Client: My target is a GIY-YIG domain-containing protein from Nitrosotalea, possibly just one domain of it, and my binder is a nanobody.

Target sequence: MSYSDWMPFNKENIGKVPIKAGVYFLGSEHETTYIGASNNIHERLEEHMNSTDVCIKGTVSFCYHETLFPEAEEEKQLTAFQYEHGRLPKCNKSK

Starting nanobody: QVQLVESGGGLVQPGRSLRLSCAASGYTIRFYRMAWYRQAPGKQRELVASIFNSFFIKYADSVKGRFTISRDNGKNTVYLQMNSLKPEDTAVYYCNVGRNSYWGQGTQVTVSS

The predicted pose of the binder on its target:
């Protein structure tokens, strides 16, 4: 399965996200700010859209990848991000 | 590890065009800000263009309207289309990812009449 293109973080685009297991990326204007996984990425992205978390509220774009192994893929992507940036994404506070 | 290989440089006359490529391996570039820098002899390396995604692209003032950065995530490659080239664009061009300090060998662009 391939990754989606980045798209604006809004209700219309989240409505196109499949009800499937996968990983997703939230972004600011400058970088990926959160990497997460879920057995239902559609529902999880809706939750982030309505989030009161100040860090998450800064999200302006997102993309996703369907996978049967969302937790393994999330760990892989967080590890890769940390290797490239020397830190986790700013909204991923543990790990 | 990320490996970045620049190509597409050359010697061209003023007003002509070149397209630079940056092929990445080791990571999927889709999720990272990618950038082109250039360095002329005796000068500091300067940012030319950066792209996080298609909505968030930045250019140096000296190249706006002439250069276009783009990416092909399927080929894991970033491009710099350089139109209306001027002698002052002469430099070695490098691509870079995130805040990673990795720099490739670069590709030479020479604009001379």
């Amino acid at each position: 399965m391939s990754y989606s293109d980045w798209m604006p973080f809004n209700k219309e685009n989240i409505g196109k996200v499949p009800i499937k297991a996968g990983v997703y990326f939230l972004g600011s204007e400058h970088e990926t700010t959160y990497i997460g996984a879920s057995n239902n990425i559609h529902e999880r992205l809706e939750e982030h859209m309505n989030s009161t978390d100040v860090c998450i509220k800064g999200t302006v774009s997102f993309c996703y990848h369907e996978t049967l192994f969302p937790e393994a893929e999330e760990e892989k992507q967080l590890t890769a991000f940390q290797y490239e940036h020397g830190r986790l994404p700013k909204c991923n506070k543990s790990k | 590890q990320v490996q970045l290989v620049e190509s597409g440089g050359g010697l061209v006359q003023p007003g002509r065009s070149l397209r630079l490529s940056c092929a990445a391996s080791g990571y999927t570039i889709r999720f990272y800000r990618m950038a082109w820098y250039r360095q002329a002899p005796g000068k500091q390396r300067e940012l030319v263009a950066s792209i996080f995604n298609s909505f968030f692209i930045k250019y140096a003032d000296s190249v706006k309207g002439r250069f276009t950065i783009s990416r092909d995530n399927g080929k894991n490659t970033v491009y710099l289309q350089m139109n209306s080239l001027k002698p002052e664009d002469t430099a070695v061009y490098y691509c870079n990812v995130g805040r990673n300090s990795y720099w490739g060998q670069g590709t030479q662009v020479t604009v001379s009449s």

Where is the site?

Consultant: It spans the target's helix from Lys76 to His85, strand residues such as Phe25 and Ser61, and loops bearing Trp6 and His30. Numbering is sequential along each chain, not by an antibody scheme. Every structure and outcome here is a computational prediction, with no assay behind it. Each trial is compared with the parent, the best design so far.

Client: Is threonine in place of the binder's Arg99 enhancing, neutral or detrimental?

Consultant: Neutral, by prediction, so the parent stays. Arg99, in CDR3, has no steady target contact, and threonine only grazes the target's Glu84 and His85. Little seems to be lost or gained.

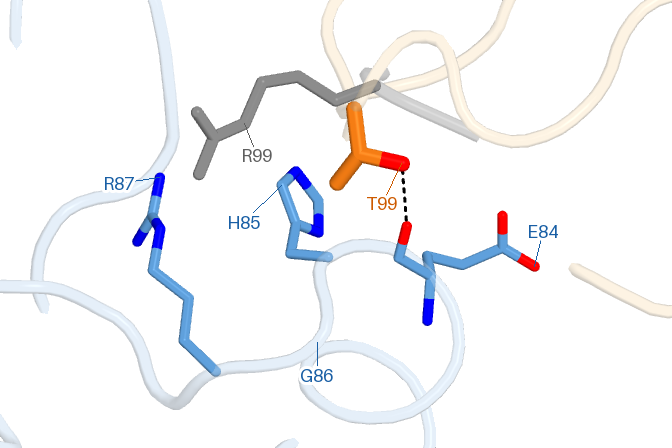
Threonine in place of Arg99 near Glu84 and His85, with the old side chain gray, the new one orange and target residues blue. Only one of the repeated predictions is pictured each time, with dashes for its possible hydrogen bonds; the description keeps to bonds found in a majority of the models.

Client: Does glutamine in place of Tyr27 leave binding better or worse?

Consultant: Far better in the model, and this becomes the parent. In CDR1, Tyr27 lies against the target's Glu84, whereas glutamine rests on Ala80. The binder's Val2 also gains a backbone hydrogen bond to Glu84. The slimmer side chain may let the nanobody's N-terminus settle against the helix.

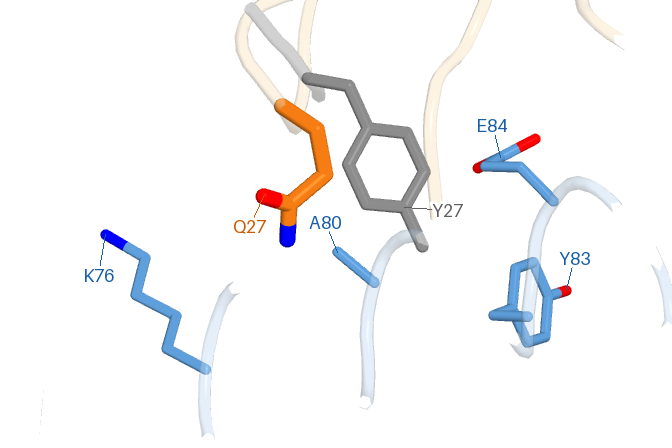
Glutamine in place of Tyr27, with the target's Lys76, Ala80, Tyr83 and Glu84.

Client: With tyrosine in place of Asn53, does binding go down?

Consultant: Yes, predicted binding falls steeply. Asn53, in CDR2, sits against the target's Trp6 and hydrogen-bonds to Ser61. The variant has no reliable pose, but a ring may be too large for this spot.

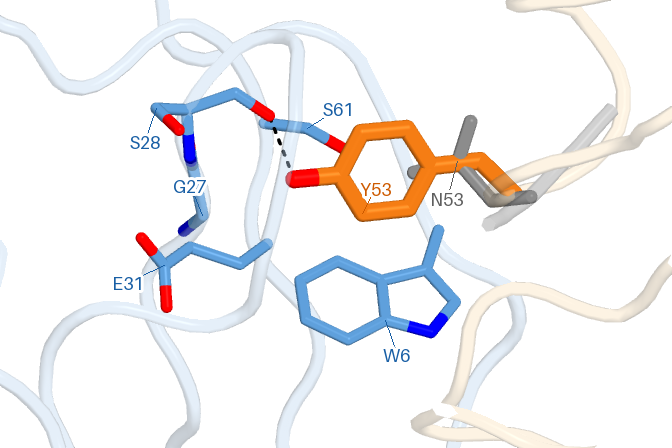
Tyrosine in place of Asn53, with the target's Trp6, Ser28 and Ser61.

Client: Characterise serine in place of Arg30 together with asparagine in place of Tyr32.

Consultant: Very unfavourable: computed binding suffers. In the parent's CDR1, Arg30 contacts the target's Tyr3 and makes a backbone hydrogen bond to Trp6, while Tyr32 covers Phe81, Glu84 and His85. The variant cannot be placed with confidence. Both side chains shrink, probably costing contact surface, but their effects cannot be separated.

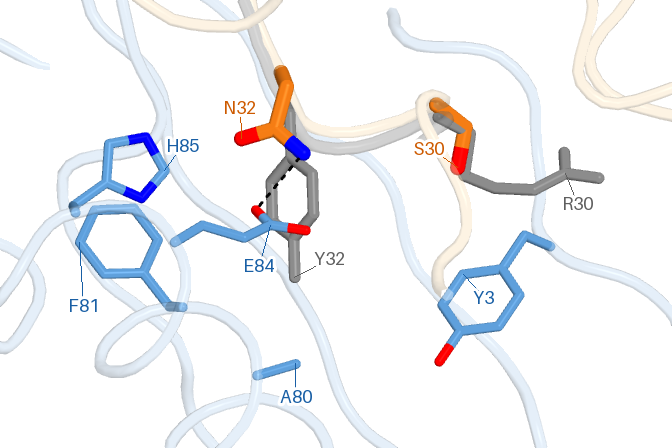
Serine in place of Arg30 and asparagine in place of Tyr32, with the target's Tyr3, Phe81, Glu84 and His85.

Client: Judge isoleucine in place of Arg33: does binding drop?

Consultant: Yes, it is predicted to drop sharply. Arg33, in CDR1, only brushes the target's His30, while isoleucine packs against it. The contacts do not explain the loss.

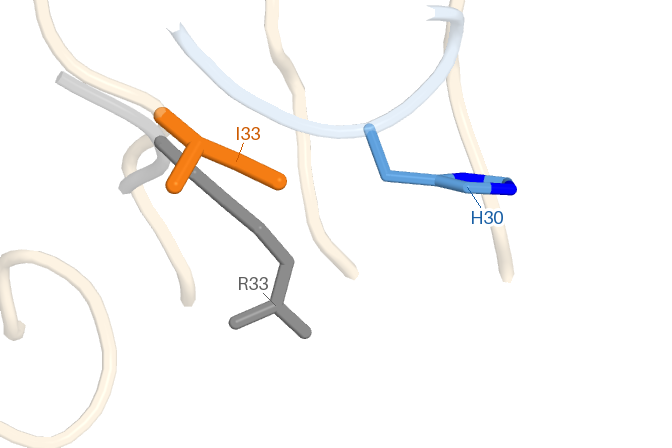
Isoleucine in place of Arg33, with the target's His30.

Client: How would you classify tryptophan in place of Asn53?

Consultant: Strongly detrimental to predicted affinity. No dependable pose emerges to replace asparagine's contacts with the target's Trp6 and Ser61. As with tyrosine, I infer that a bulky ring fits poorly where a compact amide makes a hydrogen bond.

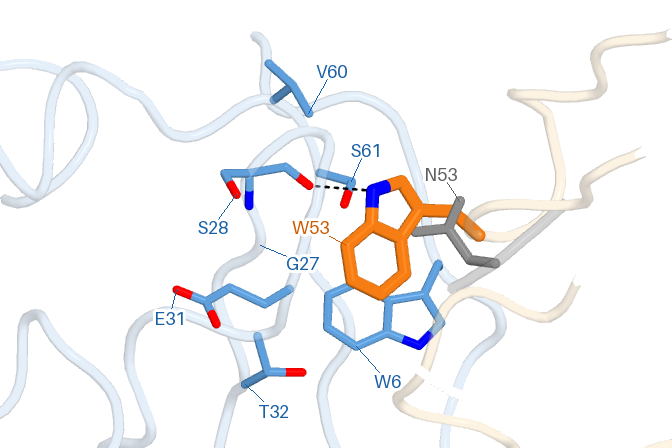
Tryptophan in place of Asn53, with the target's Trp6, Glu31 and Ser61.

Client: Tell me whether serine in place of Phe52 binds better or worse than the parent.

Consultant: Much worse, as modelled. This CDR2 phenylalanine touches the target's Trp6, Gly27, His30, Glu31 and Thr32. The variant's pose is uncertain, but a small polar serine is unlikely to fill the ring's space.

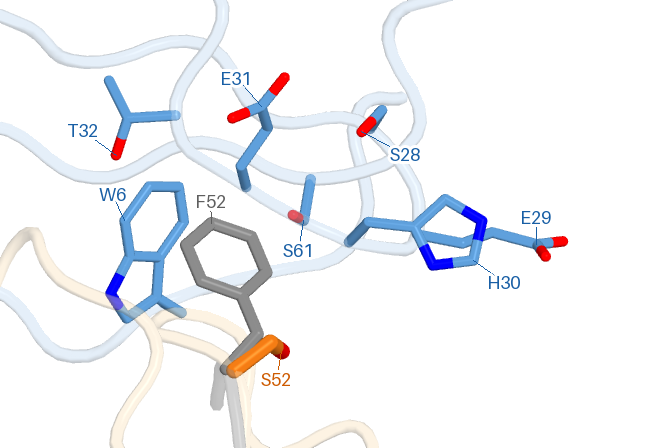
Serine in place of Phe52, laid onto the earlier design's pose, with the target's Trp6, His30, Glu31 and Thr32.

Client: After asparagine in place of Val97, does binding go down?

Consultant: Yes, a long way in the prediction. Val97, in CDR3, hardly reaches the target's Glu84, whereas asparagine hydrogen-bonds to it. That added bond does not account for the result; valine may instead help support the loop's shape.

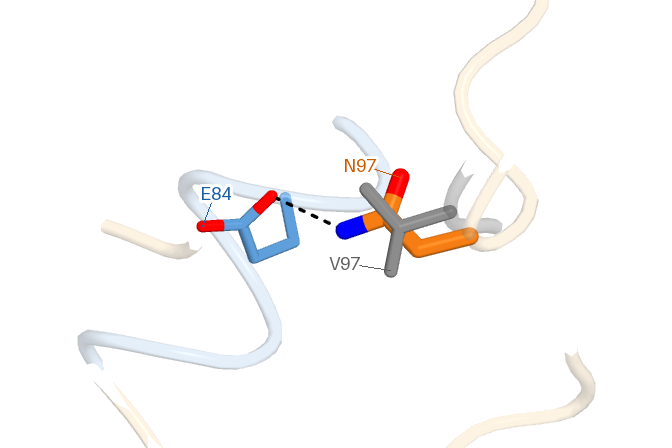
Asparagine in place of Val97, with the target's Glu84.

Client: Characterise histidine in place of Arg30 combined with leucine in place of Asn53.

Consultant: Unfavourable: expected binding suffers greatly. Arg30 meets the target's Tyr3 and Trp6, and Asn53 meets Trp6 and Ser61, but the variant finds no convincing pose. Histidine has less reach than arginine, and leucine's side chain cannot hydrogen-bond to Ser61. Either could be responsible.

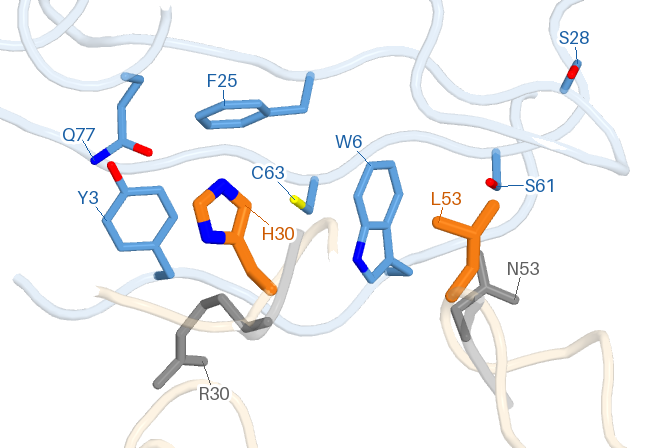
Histidine in place of Arg30 and leucine in place of Asn53, with the target's Tyr3, Trp6 and Ser61.

Client: Judge arginine in place of Tyr32: does binding drop?

Consultant: Yes, the model has it dropping heavily. Arginine keeps contact with the target's Glu84 and His85 and adds a salt bridge to Glu84, but loses Phe81. The binder's Val2 also loses its packing and hydrogen bond with Glu84. The new charge pair apparently cannot make up for an aromatic ring against this helix.

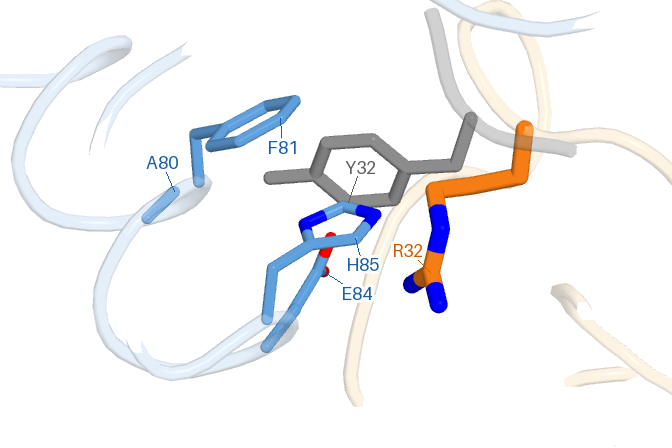
Arginine in place of Tyr32, with the target's Phe81, Glu84 and His85.

Client: Classify tyrosine in place of Arg33 with threonine in place of Gly98.

Consultant: Highly detrimental, by prediction. Arg33 skims the target's His30 and Gly98, in CDR3, skims His85; the variant has no trustworthy pose. Such light contacts explain little. Threonine might restrict a backbone that needs glycine, but neither substitution is tested alone.

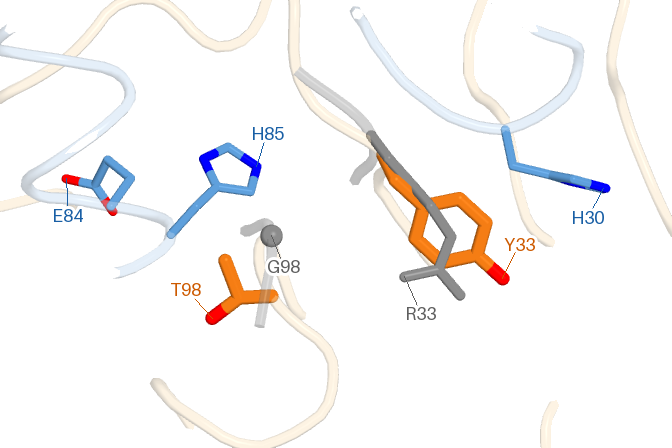
Tyrosine in place of Arg33 and threonine in place of Gly98, with the target's His30, Glu84 and His85.

Client: Is glycine in place of Phe52 better or worse?

Consultant: Far worse in computed binding. Glycine removes the whole side chain lying between the target's Trp6 and the loop around His30, and no firm pose results. Together with serine, this suggests the ring is an anchor.

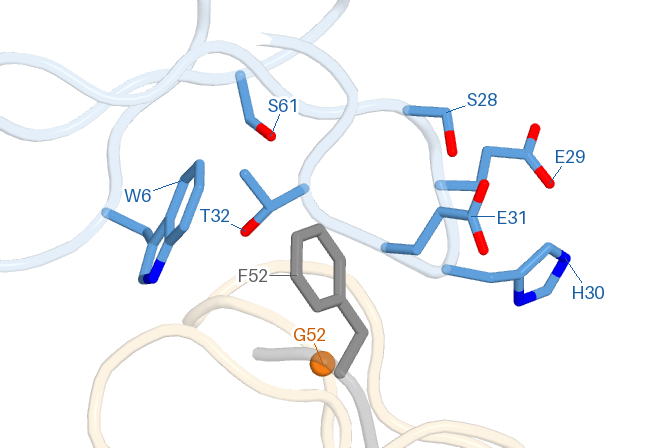
Glycine in place of Phe52, laid onto the earlier design's pose, with the target's Trp6, His30, Glu31 and Thr32.

Client: With glutamine in place of Val97, does binding go down?

Consultant: Yes, the predicted fall is large, and the pose is unresolved. Valine's faint contact with the target's Glu84 hardly explains it. Both amides fare badly here, so the nanobody itself may need a nonpolar residue.

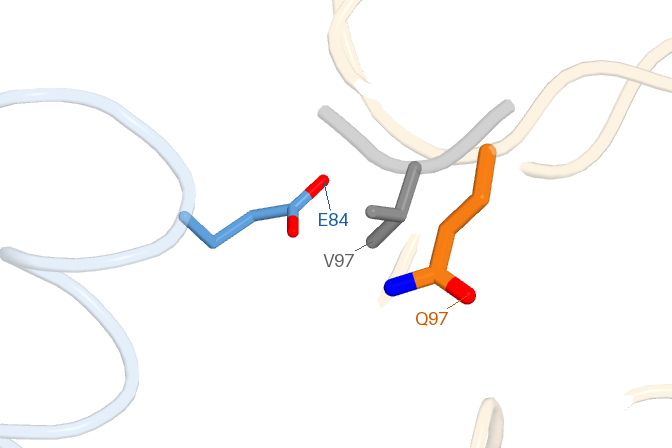
Glutamine in place of Val97, with the target's Glu84.

Client: Characterise lysine in place of Ser54.

Consultant: Favourable: predicted binding improves, and this is the new parent. Neither residue at this CDR2 position touches the target steadily, so contacts give no explanation. Longer-range attraction to the target's acidic residues is possible, but only a guess.

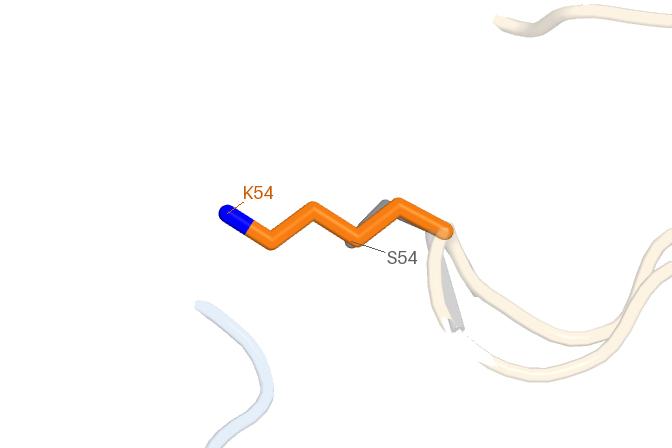
Lysine in place of Ser54, with no target residue close enough to draw.

Client: Judge valine in place of Phe31 with tryptophan in place of Tyr32: does binding drop?

Consultant: No, it climbs in the model, and both substitutions pass into the parent. Valine keeps Phe31's contacts with the target's Tyr3 and Phe25 and its backbone hydrogen bond to Thr32, giving up Cys63 and Gln77 while gaining Trp6. Tryptophan retains Phe81, Glu84 and His85 and adds Ala80. A broader ring plausibly suits the helix, with a smaller neighbour making room, but the credit belongs to the pair.

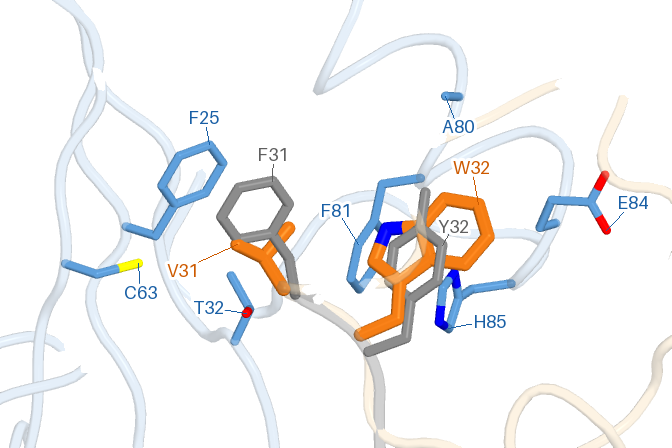
Valine in place of Phe31 and tryptophan in place of Tyr32, with the target's Phe25, Thr32, Ala80, Phe81, Glu84 and His85.

Client: Classify lysine in place of both Arg30 and Phe52.

Consultant: Severely detrimental, as predicted, so the parent stays. Arg30 leans on the target's Tyr3, and Phe52 on Trp6 and the His30 loop; the variant's placement is unreliable. Losing the ring is the likelier cause, given the serine and glycine trials, though the substitution at 30 may contribute.

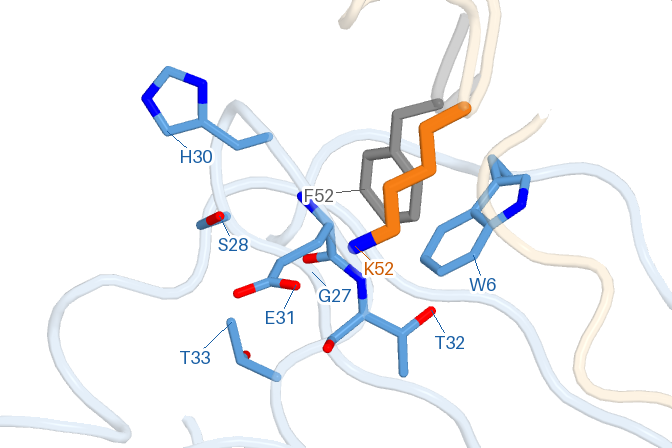
Lysine in place of Phe52, laid onto the earlier design's pose, with the target's Trp6, His30, Glu31 and Thr32.

Client: Which design is best overall?

Consultant: The one carrying Gln27, Val31, Trp32 and Lys54. It is predicted to bind far better than the starting nanobody, with a confidently modelled interface.

Final sequence: QVQLVESGGGLVQPGRSLRLSCAASGQTIRVWRMAWYRQAPGKQRELVASIFNKFFIKYADSVKGRFTISRDNGKNTVYLQMNSLKPEDTAVYYCNVGRNSYWGQGTQVTVSS

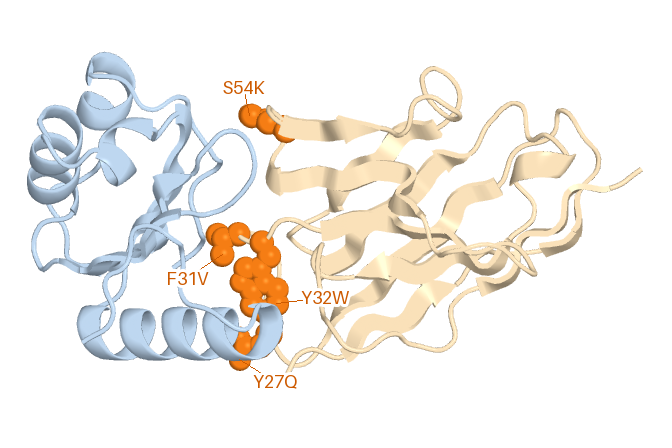
The whole final complex, with the target pale blue, the binder pale orange and side chains that differ from the start as orange spheres.

Client: What does this target want from a binder?

Consultant: The predictions favour two patches. On the target's helix, they favour an aromatic residue at binder position 32, covering Phe81, Glu84 and His85, and glutamine over tyrosine at 27. The binder's Gln1 and Val2 add hydrogen bonds to Tyr83 and Glu84.

Around the target's Trp6, they favour the binder's Phe52 ring and a compact Asn53 that bonds to Ser61. Nonpolar Val31, paired with Trp32, meets the target's Tyr3, Trp6 and Phe25. The binder's Phe55 and Phe56 extend the packing but are never varied, and Arg30 is changed only in pairs. Lysine is preferred to serine at 54, for unclear reasons.

The predictions argue against small residues at 52, large rings at 53, arginine at 32 and amides at 97, and for keeping Arg33 despite its slight contact. An extra hydrogen bond or salt bridge to Glu84 is not enough by itself to improve predicted binding.